Antibody design against a squalene cyclase domain-containing protein

Our target was a squalene cyclase N-terminal domain-containing protein from a marine sediment metagenome, and the sequence used may be just one domain of it.

Target sequence: MKALLDLLTERQRQSGMWSADHDDGHTSQDWDRFIRCRLDEFYSDNPGGGTTPERRRRELMIHIAALALAALEADDRGGLAMRT

The binder was an antibody Fv, which began as follows: VH: QVQLQESGPGLVKPSETLSLTCTVSGGSISGMFIAWGWIRQPPGKGLEWIGSIFYFGITYYNPSLKSRVTISVDTSKNQFSLKMNSMTAADTAVYYCARELIVSPGDDPGDSTSFFDYWGQGTLVTVSS VL: QSALTQPPSVSGAPGQRVAISCTGSSATIGEYNYVHWYQQLPRTAPKLLIYGGSIRASGVPDRFSGSQSGTSASLVITGLQPEDEADYFCQSLDISYDAIVFGTGTKVTVL

Structure prediction before any mutation:
């Protein structure tokens, strides 16, 4: 239950930042790059404390899952998400 | 304004199946950040969550009831339903349907929560031989 | 299996302050696990009062306030009114059990 709720609320936050038209213009390579960028930030990030490594990793997984969901939504609307 | 109304039989025989339907009016059942829940309350006792369903068919059940509960949704009728098998006297309760909102109060990854903002009036289901 | 523990009853005279505790565990109440509160008037459905630990639902008077810290939460009613006589329930998600859980309930009596 909690995992689905976390995914849905993260997806909602992203949709408040980025329009459907904006997302529809992204190709598969763009969505791959967004996911790789989150991974790169995670491994290069050096937090000052207060957030556990397990919590940081969960947040990463939520962000990646929400990006993947956004790509699928864009594909359903007929966008470029599955095109190179 | 969203309104919920439970319907179904008020009397069920032991070992038989309870079947209830909740009709949603004043709003669509098809909301991404909305789930639809069943909660029961034995007379003079507390509230017990039975389960919740999203309009796209994903369900969550109270683990103590999961083996005998099925929740379903019919988006064309704006309804969701509860079936509970093998009813006993201990299942005598008021059964509520409710709308479950999903929010992120701190706007922070992983801080999601849910609560019930609209409730039906409830229907008493008595299990008696 | 998991319960949120509330006192069975509290009482106060009109105008007084009453507080209702909701005691949980690390699986039910915490930094990423919010408590919600419901009022149930006699023979009626529950009504949402507080969500997200401290946010009042629409139309709920300012005399109702919620807070949470550690593995516990509190609902405070100031300026107690006769119409506040009801049962009060807290609610959260038990993350380990994967279930929505309600507190044991508190009857507020106005003297």
């Amino acid at each position: 239950m909690k995992a689905l709720l976390d995914l849905l609320t993260e997806r909602q936050r992203q949709s408040g930042m980025w329009s459907a038209d904006h997302d529809d213009g992204h190709t598969s390579q763009d969505w791959d790059r967004f996911i790789r960028c989150r991974l790169d930030e995670f491994y290069s990030d050096n937090p000052g404390g207060g957030t556990t490594p397990e919590r940081r990793r969960r947040e990463l997984m939520i962000h990646i899952a929400a990006l993947a969901l956004a790509a699928l939504e864009a594909d359903d609307r007929g966008g470029l998400a599955m095109r190179t | 304004q969203v309104q919920l109304q439970e319907s179904g039989p008020g009397l069920v025989k032991p070992s038989e199946t309870l079947s209830l339907t909740c009709t949603v009016s004043g709003g669509s059942i098809s909301g991404m950040f909305i789930a639809w829940g069943w909660i029961r309350q034995p007379p003079g006792k507390g509230l017990e969550w039975i389960g919740s369903i999203f309009y796209f068919g994903i369900t969550y059940y109270n683990p103590s009831l999961k083996s005998r509960v099925t929740i379903s949704v019919d988006t064309s009728k704006n309804q969701f339903s509860l079936k509970m098998n093998s009813m006993t006297a201990a299942d005598t309760a008021v059964y509520y349907c409710a709308r479950e909102l999903i929010v992120s109060p701190g706007d922070d990854p992983g801080d999601s929560t849910s609560f019930f903002d609209y409730w039906g009036q409830g229907t008493l289901v008595t299990v008696s031989s | 299996q998991s319960a949120l523990t509330q006192p069975p009853s509290v009482s106060g005279a009109p105008g007084q302050r009453v507080a209702i505790s909701c005691t949980g565990s690390s699986a039910t109440i915490g930094e990423y696990n919010y408590v919600h509160w419901y009022q149930q008037l006699p023979r009626t459905a529950p009504k949402l009062l507080i969500y997200g630990g401290s946010i009042r639902a629409s139309g709920v008077p300012d005399r109702f306030s919620g807070s949470q810290s550690g593995t516990s939460a509190s609902l405070v009613i100031t300026g107690l009114q006769p119409e506040d006589e009801a049962d009060y329930f807290c609610q959260s998600l038990d993350i380990s059990y994967d279930a929505i859980v309600f507190g044991t309930g508190t009857k507020v009596t106005v003297l």

Residues are numbered sequentially along each chain, without an antibody numbering scheme. Every structure and every effect on binding here came from computation, not from measurement in a laboratory.

The site centred on the target's N-terminal helix, where Met1, Leu4, Leu5 and Leu8 offered greasy surface and Lys2, Asp6, Thr9 and Gln12 offered polar groups. A second helical stretch contributed Arg55, Glu59 and His63. The starting antibody approached with all three heavy-chain loops, plus CDR-L1 and CDR-L3. A script chose the swaps, always making them on the best design so far.

Variant 1. We began with heavy-chain F33D + G57N and light-chain Y97K. Phe33, in CDR-H1, had rested against the target's Leu8 and Gln12, while Gly57 in CDR-H2 and Tyr97 in CDR-L3 had no lasting contact. The combination was expected to improve binding, and it became the best design so far. None of the new side chains held on to the target, but their surroundings shifted. Heavy-chain Met32 reached the target's Arg11, Phe54 traded Leu8 for Met1 and Leu5, and Ser112 gave up some hydrogen bonding. Removing a bulky ring may have let the helix settle differently, though no one swap could be credited.

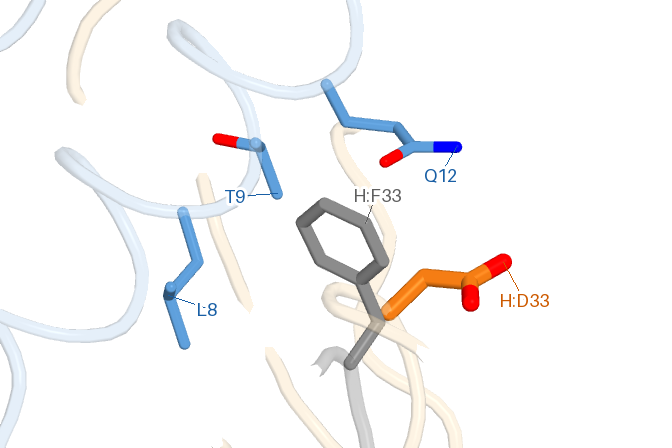
Heavy-chain F33D beside the target's Leu8, Thr9 and Gln12, with the old side chain gray, the new one orange and the target's residues blue. These views use one predicted model apiece and draw its polar contacts as dashes; only those that persist from model to model count as bonds in the text.

Variant 2. Next came heavy-chain D33F and light-chain I95T. Asp33 had made no regular contact, and Ile95, in CDR-L3, had leaned on the target's Lys2. The predicted outcome for engagement of the target was a loss, so we kept variant 1. The restored ring lay against the target's Leu8, Arg11 and Gln12, but Thr95 let go of Lys2. Heavy-chain Tyr55 lost the target's Leu8, and Ser112 exchanged its hydrogen bonds to Thr9 and the Leu5 backbone for others. The ring's new contacts may have come at its neighbours' expense.

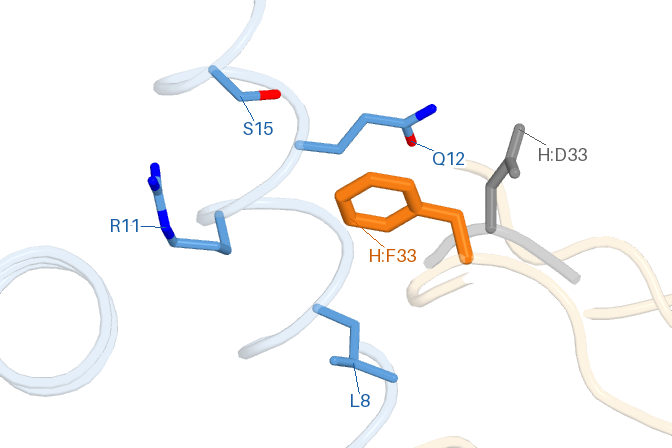
Heavy-chain D33F with the target's Leu8, Arg11, Gln12 and Ser15.

Variant 3. Here we had heavy-chain I58L + G110I and light-chain L93A. Ile58, in CDR-H2, had touched the target's Leu4. The backbone of Gly110, in CDR-H3, had hydrogen-bonded to the target's Lys2, and Leu93, in CDR-L3, had covered Met1 and Lys2. This set was likely a major setback, and we dropped it. The model could no longer place the antibody reliably. A branched side chain may have strained the loop at the glycine, or alanine may have left the helix tip uncovered, but the causes could not be separated.

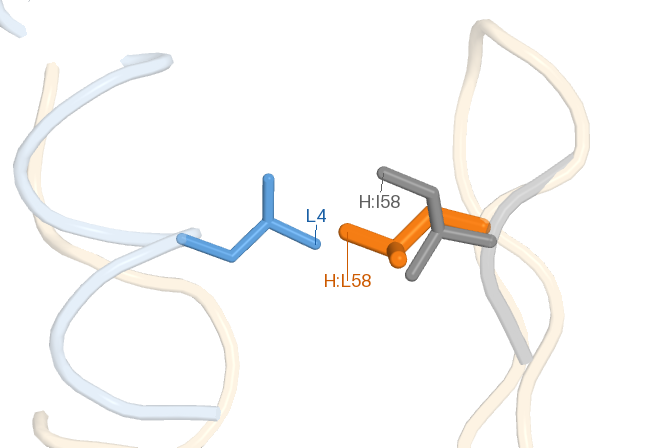
Heavy-chain I58L near the target's Leu4, with the variant laid onto the earlier design's pose.

Variant 4. Heavy-chain S104G + S112Y both fell in CDR-H3. Ser104 had touched the target's Thr9. Ser112 had nestled against the target's Leu5, Asp6 and Thr9, hydrogen-bonding to all of them and, through its backbone, to Lys2. The predicted affinity trailed far behind that of the best design so far, which stayed in place. No trustworthy arrangement of the complex emerged. Serine can bring its hydroxyl very close to a helix, and tyrosine probably did not fit the same space. The added glycine may also have loosened the loop.

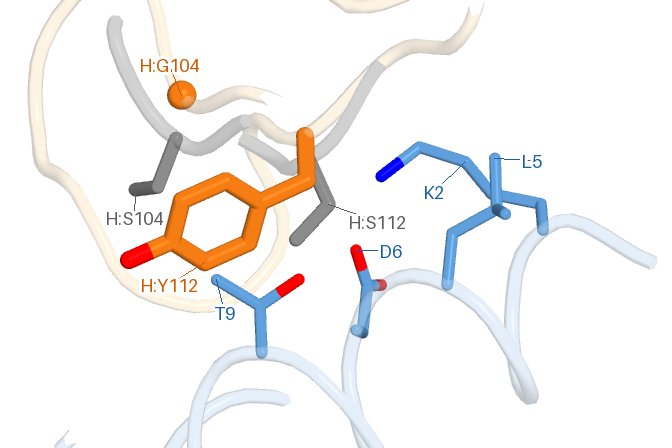
Heavy-chain S112Y + S104G with the target's Lys2, Leu5, Asp6 and Thr9.

Variant 5. We then paired heavy-chain D111S with light-chain N33E. Asp111, in CDR-H3, had only grazed the target's Lys2 and Asp6, and Asn33, in CDR-L1, had stood clear. The pair was expected to leave binding about as it was, and it was not carried forward. Ser111 stayed at the margin, while Glu33 formed a salt bridge with the target's Lys2. Heavy-chain Tyr60 and Pro109 also gained hydrogen bonds, to the target's Met1 and Arg55. Why no benefit? Charged groups must shed water to pair up, which may have cancelled the gain.

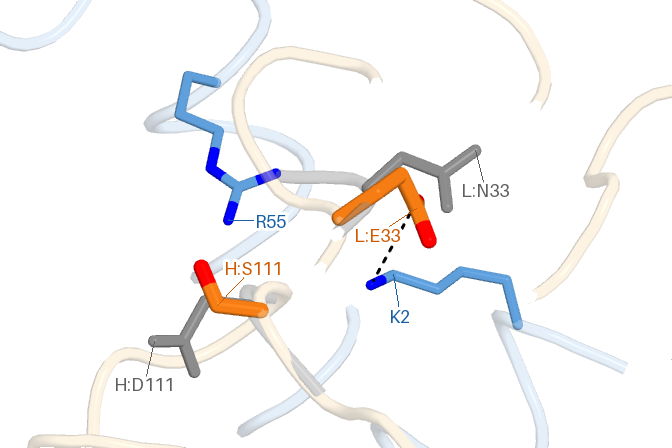
Heavy-chain D111S and light-chain N33E with the target's Lys2 and Arg55.

Variant 6. Heavy-chain F54S came with light-chain A99F. Phe54, in CDR-H2, had spread across the target's Met1, Leu4 and Leu5, whereas Ala99, in CDR-L3, had just brushed Met1. The modelled outcome for target engagement was a severe loss, and variant 1 stood. The prediction found no dependable docking. A small polar serine could hardly cover the greasy patch that the ring had buried, although crowding by Phe99 may have contributed.

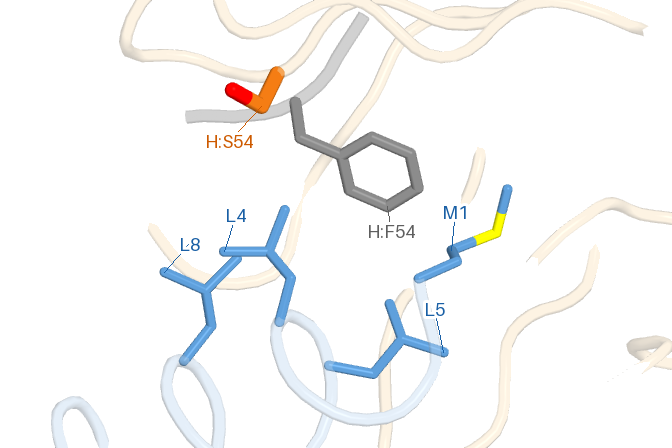
Heavy-chain F54S near the target's Met1, Leu4, Leu5 and Leu8, with the variant laid onto the earlier design's pose.

Variant 7. Now consider heavy-chain G110E + S112A and light-chain A99P. Gly110 had bonded to the target's Lys2, Ser112 had bonded along the helix as far as Thr9, and Ala99 had skimmed Met1. Together the swaps were likely a setback, and we left them behind. Glu110 kept the backbone bond and made a salt bridge with the target's Arg58, but it also sat near the like-charged Glu59. Ala112 kept its backbone bonds and close fit, yet had no hydroxyl for Asp6 and Thr9. Pro99 met the target's Met1, while light-chain Asp98 lost its bond there. Repulsion and lost hydrogen bonds plausibly outweighed the gains.

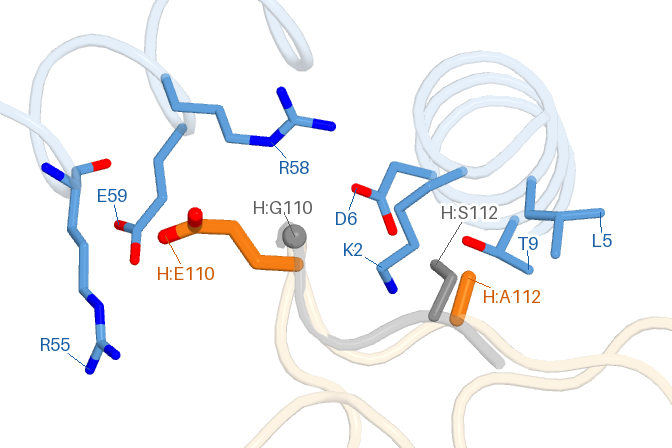
Heavy-chain S112A + G110E with the target's Lys2, Leu5, Asp6, Thr9, Arg55, Arg58 and Glu59.

Variant 8. The swaps here were heavy-chain S112F and light-chain I100F. Ser112 had been tucked against the target's Leu5, Asp6 and Thr9, and Ile100, in CDR-L3, had touched Met1. The computed affinity fell far short of the best design so far, so neither swap was kept. The model could not settle on a binding mode. As in variant 4, a ring at heavy-chain position 112 probably lacked room, though the second phenylalanine could also have interfered.

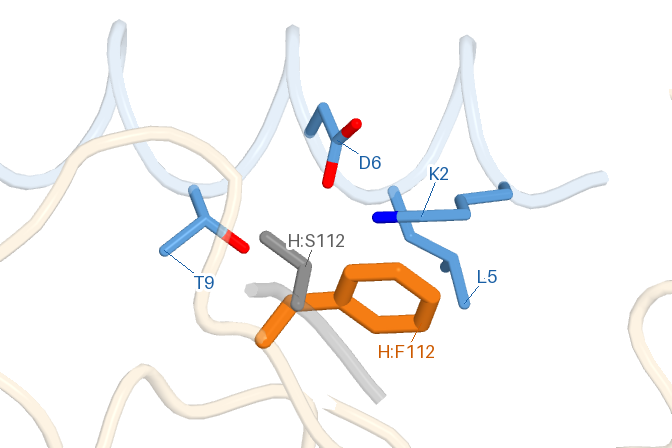
Heavy-chain S112F with the target's Lys2, Leu5, Asp6 and Thr9.

Variant 9. This one combined heavy-chain D33F with light-chain Y32H + I95T. Asp33 had been free of the target, Tyr32 in CDR-L1 had lain against the target's Arg55, and Ile95 against Lys2. The trio was expected to weaken binding and was set aside. His32 hydrogen-bonded to the target's Arg55, as did the backbones of heavy-chain Pro109 and Gly110. Phe33 met the target's Leu8 and Gln12, and Thr95 scarcely reached Lys2. As in variant 2, heavy-chain Tyr55 lost Leu8, and Ser112 lost its bonds to Leu5 and Thr9. Extra bonding at Arg55 apparently could not make up for the shared swaps.

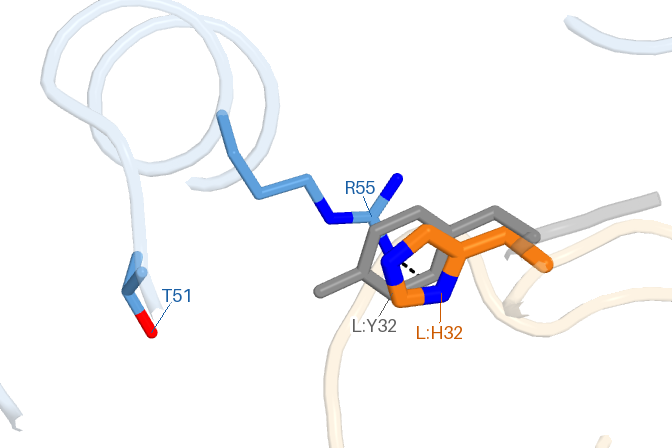
Light-chain Y32H with the target's Thr51 and Arg55.

Variant 10. We turned to heavy-chain F56Y and light-chain I95V. Phe56, in CDR-H2, had rested on the target's Leu69, and Ile95 on Lys2. The predicted result for engagement was a loss, leaving variant 1 in front. Tyr56 no longer held the target's Leu69 and only skimmed Leu8, while the shorter Val95 fell away from Lys2. A hydroxyl may have been unwelcome beside those leucines, but either swap could have been responsible.

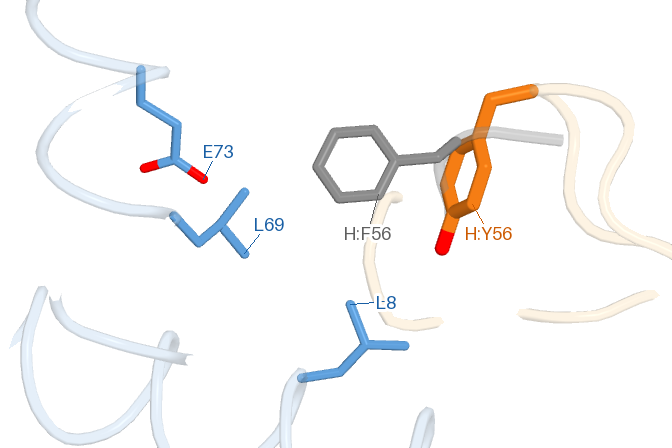
Heavy-chain F56Y with the target's Leu8, Leu69 and Glu73.

Variant 11. Light-chain I95W + A99F enlarged two CDR-L3 residues. Ile95 had contacted the target's Lys2, and Ala99 had been at the edge of Met1. This was likely a setback, and we did not keep it. Despite their size, the rings reached no new partners. Heavy-chain Gly110 gained a backbone bond to the target's Arg55, while Ser112 lost one to Lys2, so the contacts did not clearly explain the decline. Still, the complex held together with Phe99, which pointed toward F54S as the larger problem in variant 6.

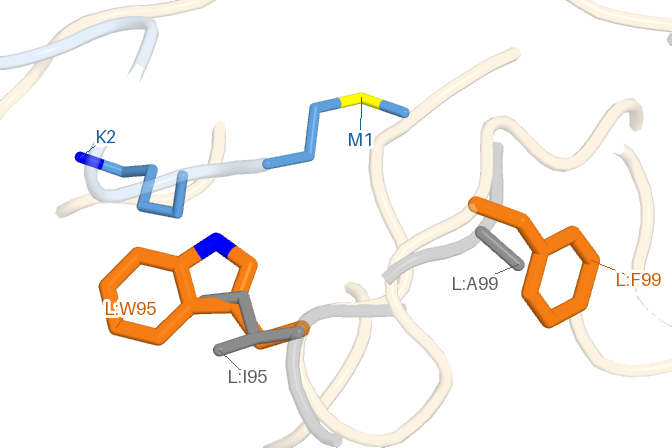
Light-chain I95W + A99F with the target's Met1 and Lys2.

Variant 12. Next were heavy-chain M32F + S112Y. Met32, in CDR-H1, had lain along the target's Leu8 and Arg11, and Ser112 had made its close hydrogen bonds to the helix. The predicted affinity was far below that of the best design so far, and the pair was discarded. The antibody's position on the target became uncertain. An aromatic residue at heavy-chain position 112 had now given this result with three different companions, making it the likeliest cause and leaving Phe32 hard to judge.

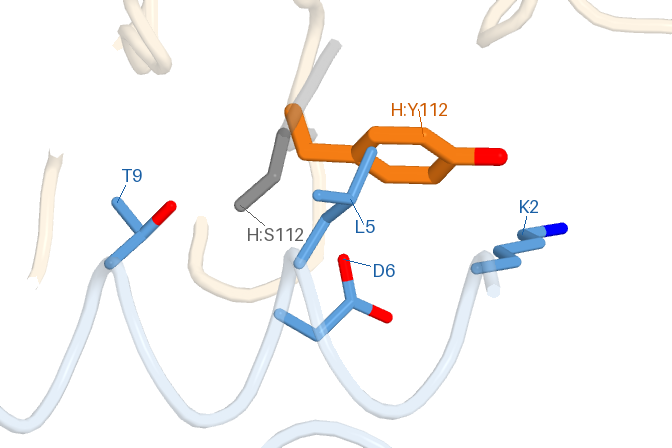
Heavy-chain S112Y with the target's Lys2, Leu5, Asp6 and Thr9.

Variant 13. Heavy-chain S104N + P105M changed neighbours in CDR-H3. Ser104 had touched the target's Thr9, and Pro105 had no persistent contact. The pair was expected to improve binding, and it became the best design so far. Asn104 stayed on the target's Thr9, and Met105 remained off the interface. Elsewhere, heavy-chain Ile102 gained the target's Thr9, Asp108 reached Glu59, and Asp33 met Gln12. Ser112 lost its bond to the Leu5 backbone, and light-chain Ile95 left Lys2. Replacing a rigid proline may have let the loop reseat, although asparagine could equally have reshaped it.

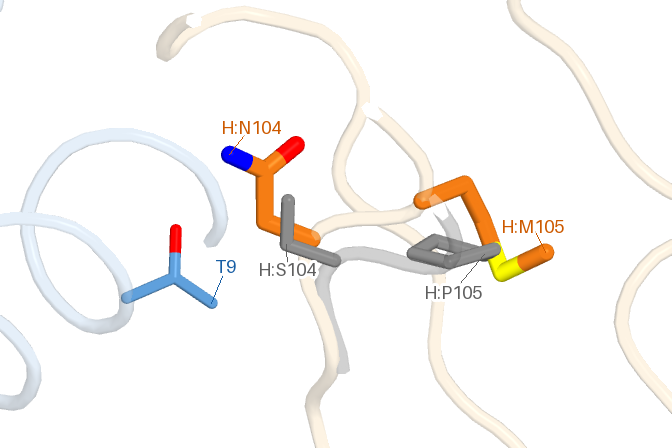
Heavy-chain S104N + P105M with the target's Thr9.

Variant 14. On that new background came light-chain I95T + S96N, in CDR-L3. Neither Ile95 nor Ser96 now had a regular partner on the target. The modelled outcome was essentially no change, so we stayed with variant 13. The new residues also stayed out of contact, which probably explained why the swaps mattered so little.

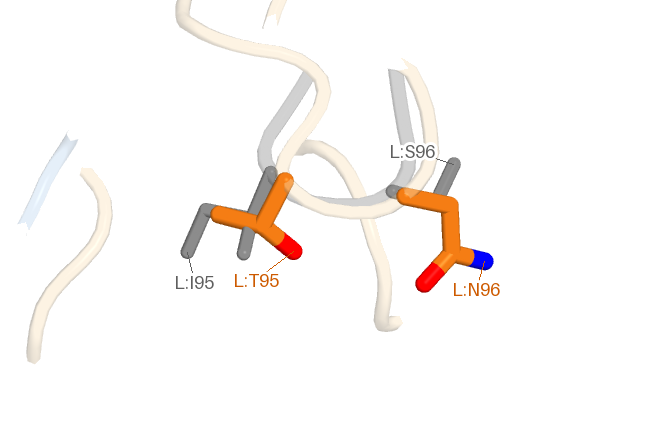
Light-chain I95T + S96N, with no target residue close enough to be drawn.

Variant 15. Heavy-chain F56L was joined by light-chain S96N. Phe56 had sat against the target's Leu69, and Ser96 had been away from the target. This was likely an improvement, and both swaps were kept. Leu56 touched Leu69 only lightly, and Asn96 made no lasting contact. However, heavy-chain Tyr55 gained a hydrogen bond to the target's Glu73, Phe54 regained Leu8, and Met32 moved from Leu8 to Gln12. A smaller hydrophobic residue may have given CDR-H2 room to settle. Since S96N had appeared in a neutral variant, F56L was the likelier contributor, though it was never tried alone.

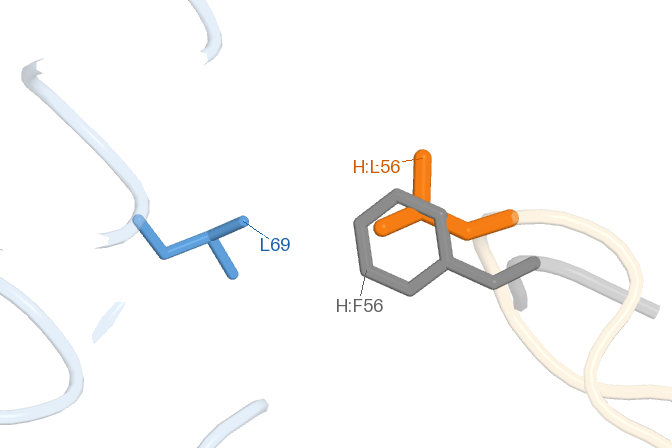
Heavy-chain F56L with the target's Leu69.

Variant 15 was the best design overall, with a confidently modelled interface and far better predicted binding than the start. It carried heavy-chain F33D + F56L + G57N + S104N + P105M and light-chain S96N + Y97K.

Final sequence: VH: QVQLQESGPGLVKPSETLSLTCTVSGGSISGMDIAWGWIRQPPGKGLEWIGSIFYLNITYYNPSLKSRVTISVDTSKNQFSLKMNSMTAADTAVYYCARELIVNMGDDPGDSTSFFDYWGQGTLVTVSS VL: QSALTQPPSVSGAPGQRVAISCTGSSATIGEYNYVHWYQQLPRTAPKLLIYGGSIRASGVPDRFSGSQSGTSASLVITGLQPEDEADYFCQSLDINKDAIVFGTGTKVTVL

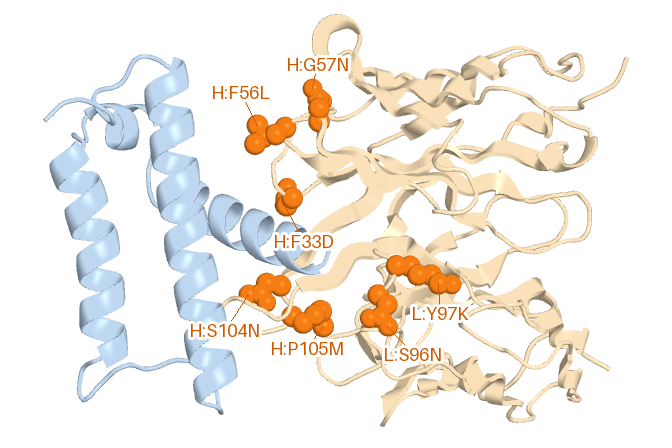
The whole final complex, with the target pale blue, the binder pale orange and the side chains that differ from the start as orange spheres.

So what did this target want? The predictions favored hydrophobic cover for its Met1, Leu4, Leu5 and Leu8, centred on heavy-chain Phe54 and supported by Trp49, Tyr55, Ile58, Tyr60, Ile102 and light-chain Leu93. They favored a small hydroxyl side chain at heavy-chain position 112, bonding to the target's Asp6 and Thr9. Heavy-chain Gly110 offered its backbone to the target's Lys2 and Arg55, and Tyr55 bonded to Glu73. Light-chain Asp98 held the backbone of the target's Met1, and Tyr32 lay against Arg55.

Around that core, the better-scoring designs had aspartate rather than phenylalanine at heavy-chain position 33, leucine rather than a ring at 56, and asparagine and methionine at 104 and 105. The predictions argued most strongly against an aromatic residue at heavy-chain position 112 or a small polar one at 54, and more tentatively against a large one at 110. Because swaps always came in groups, these preferences remained inferences. New salt bridges never came with a predicted gain, while the improvements came with swaps that touched little themselves and seemed to let their neighbours fit better.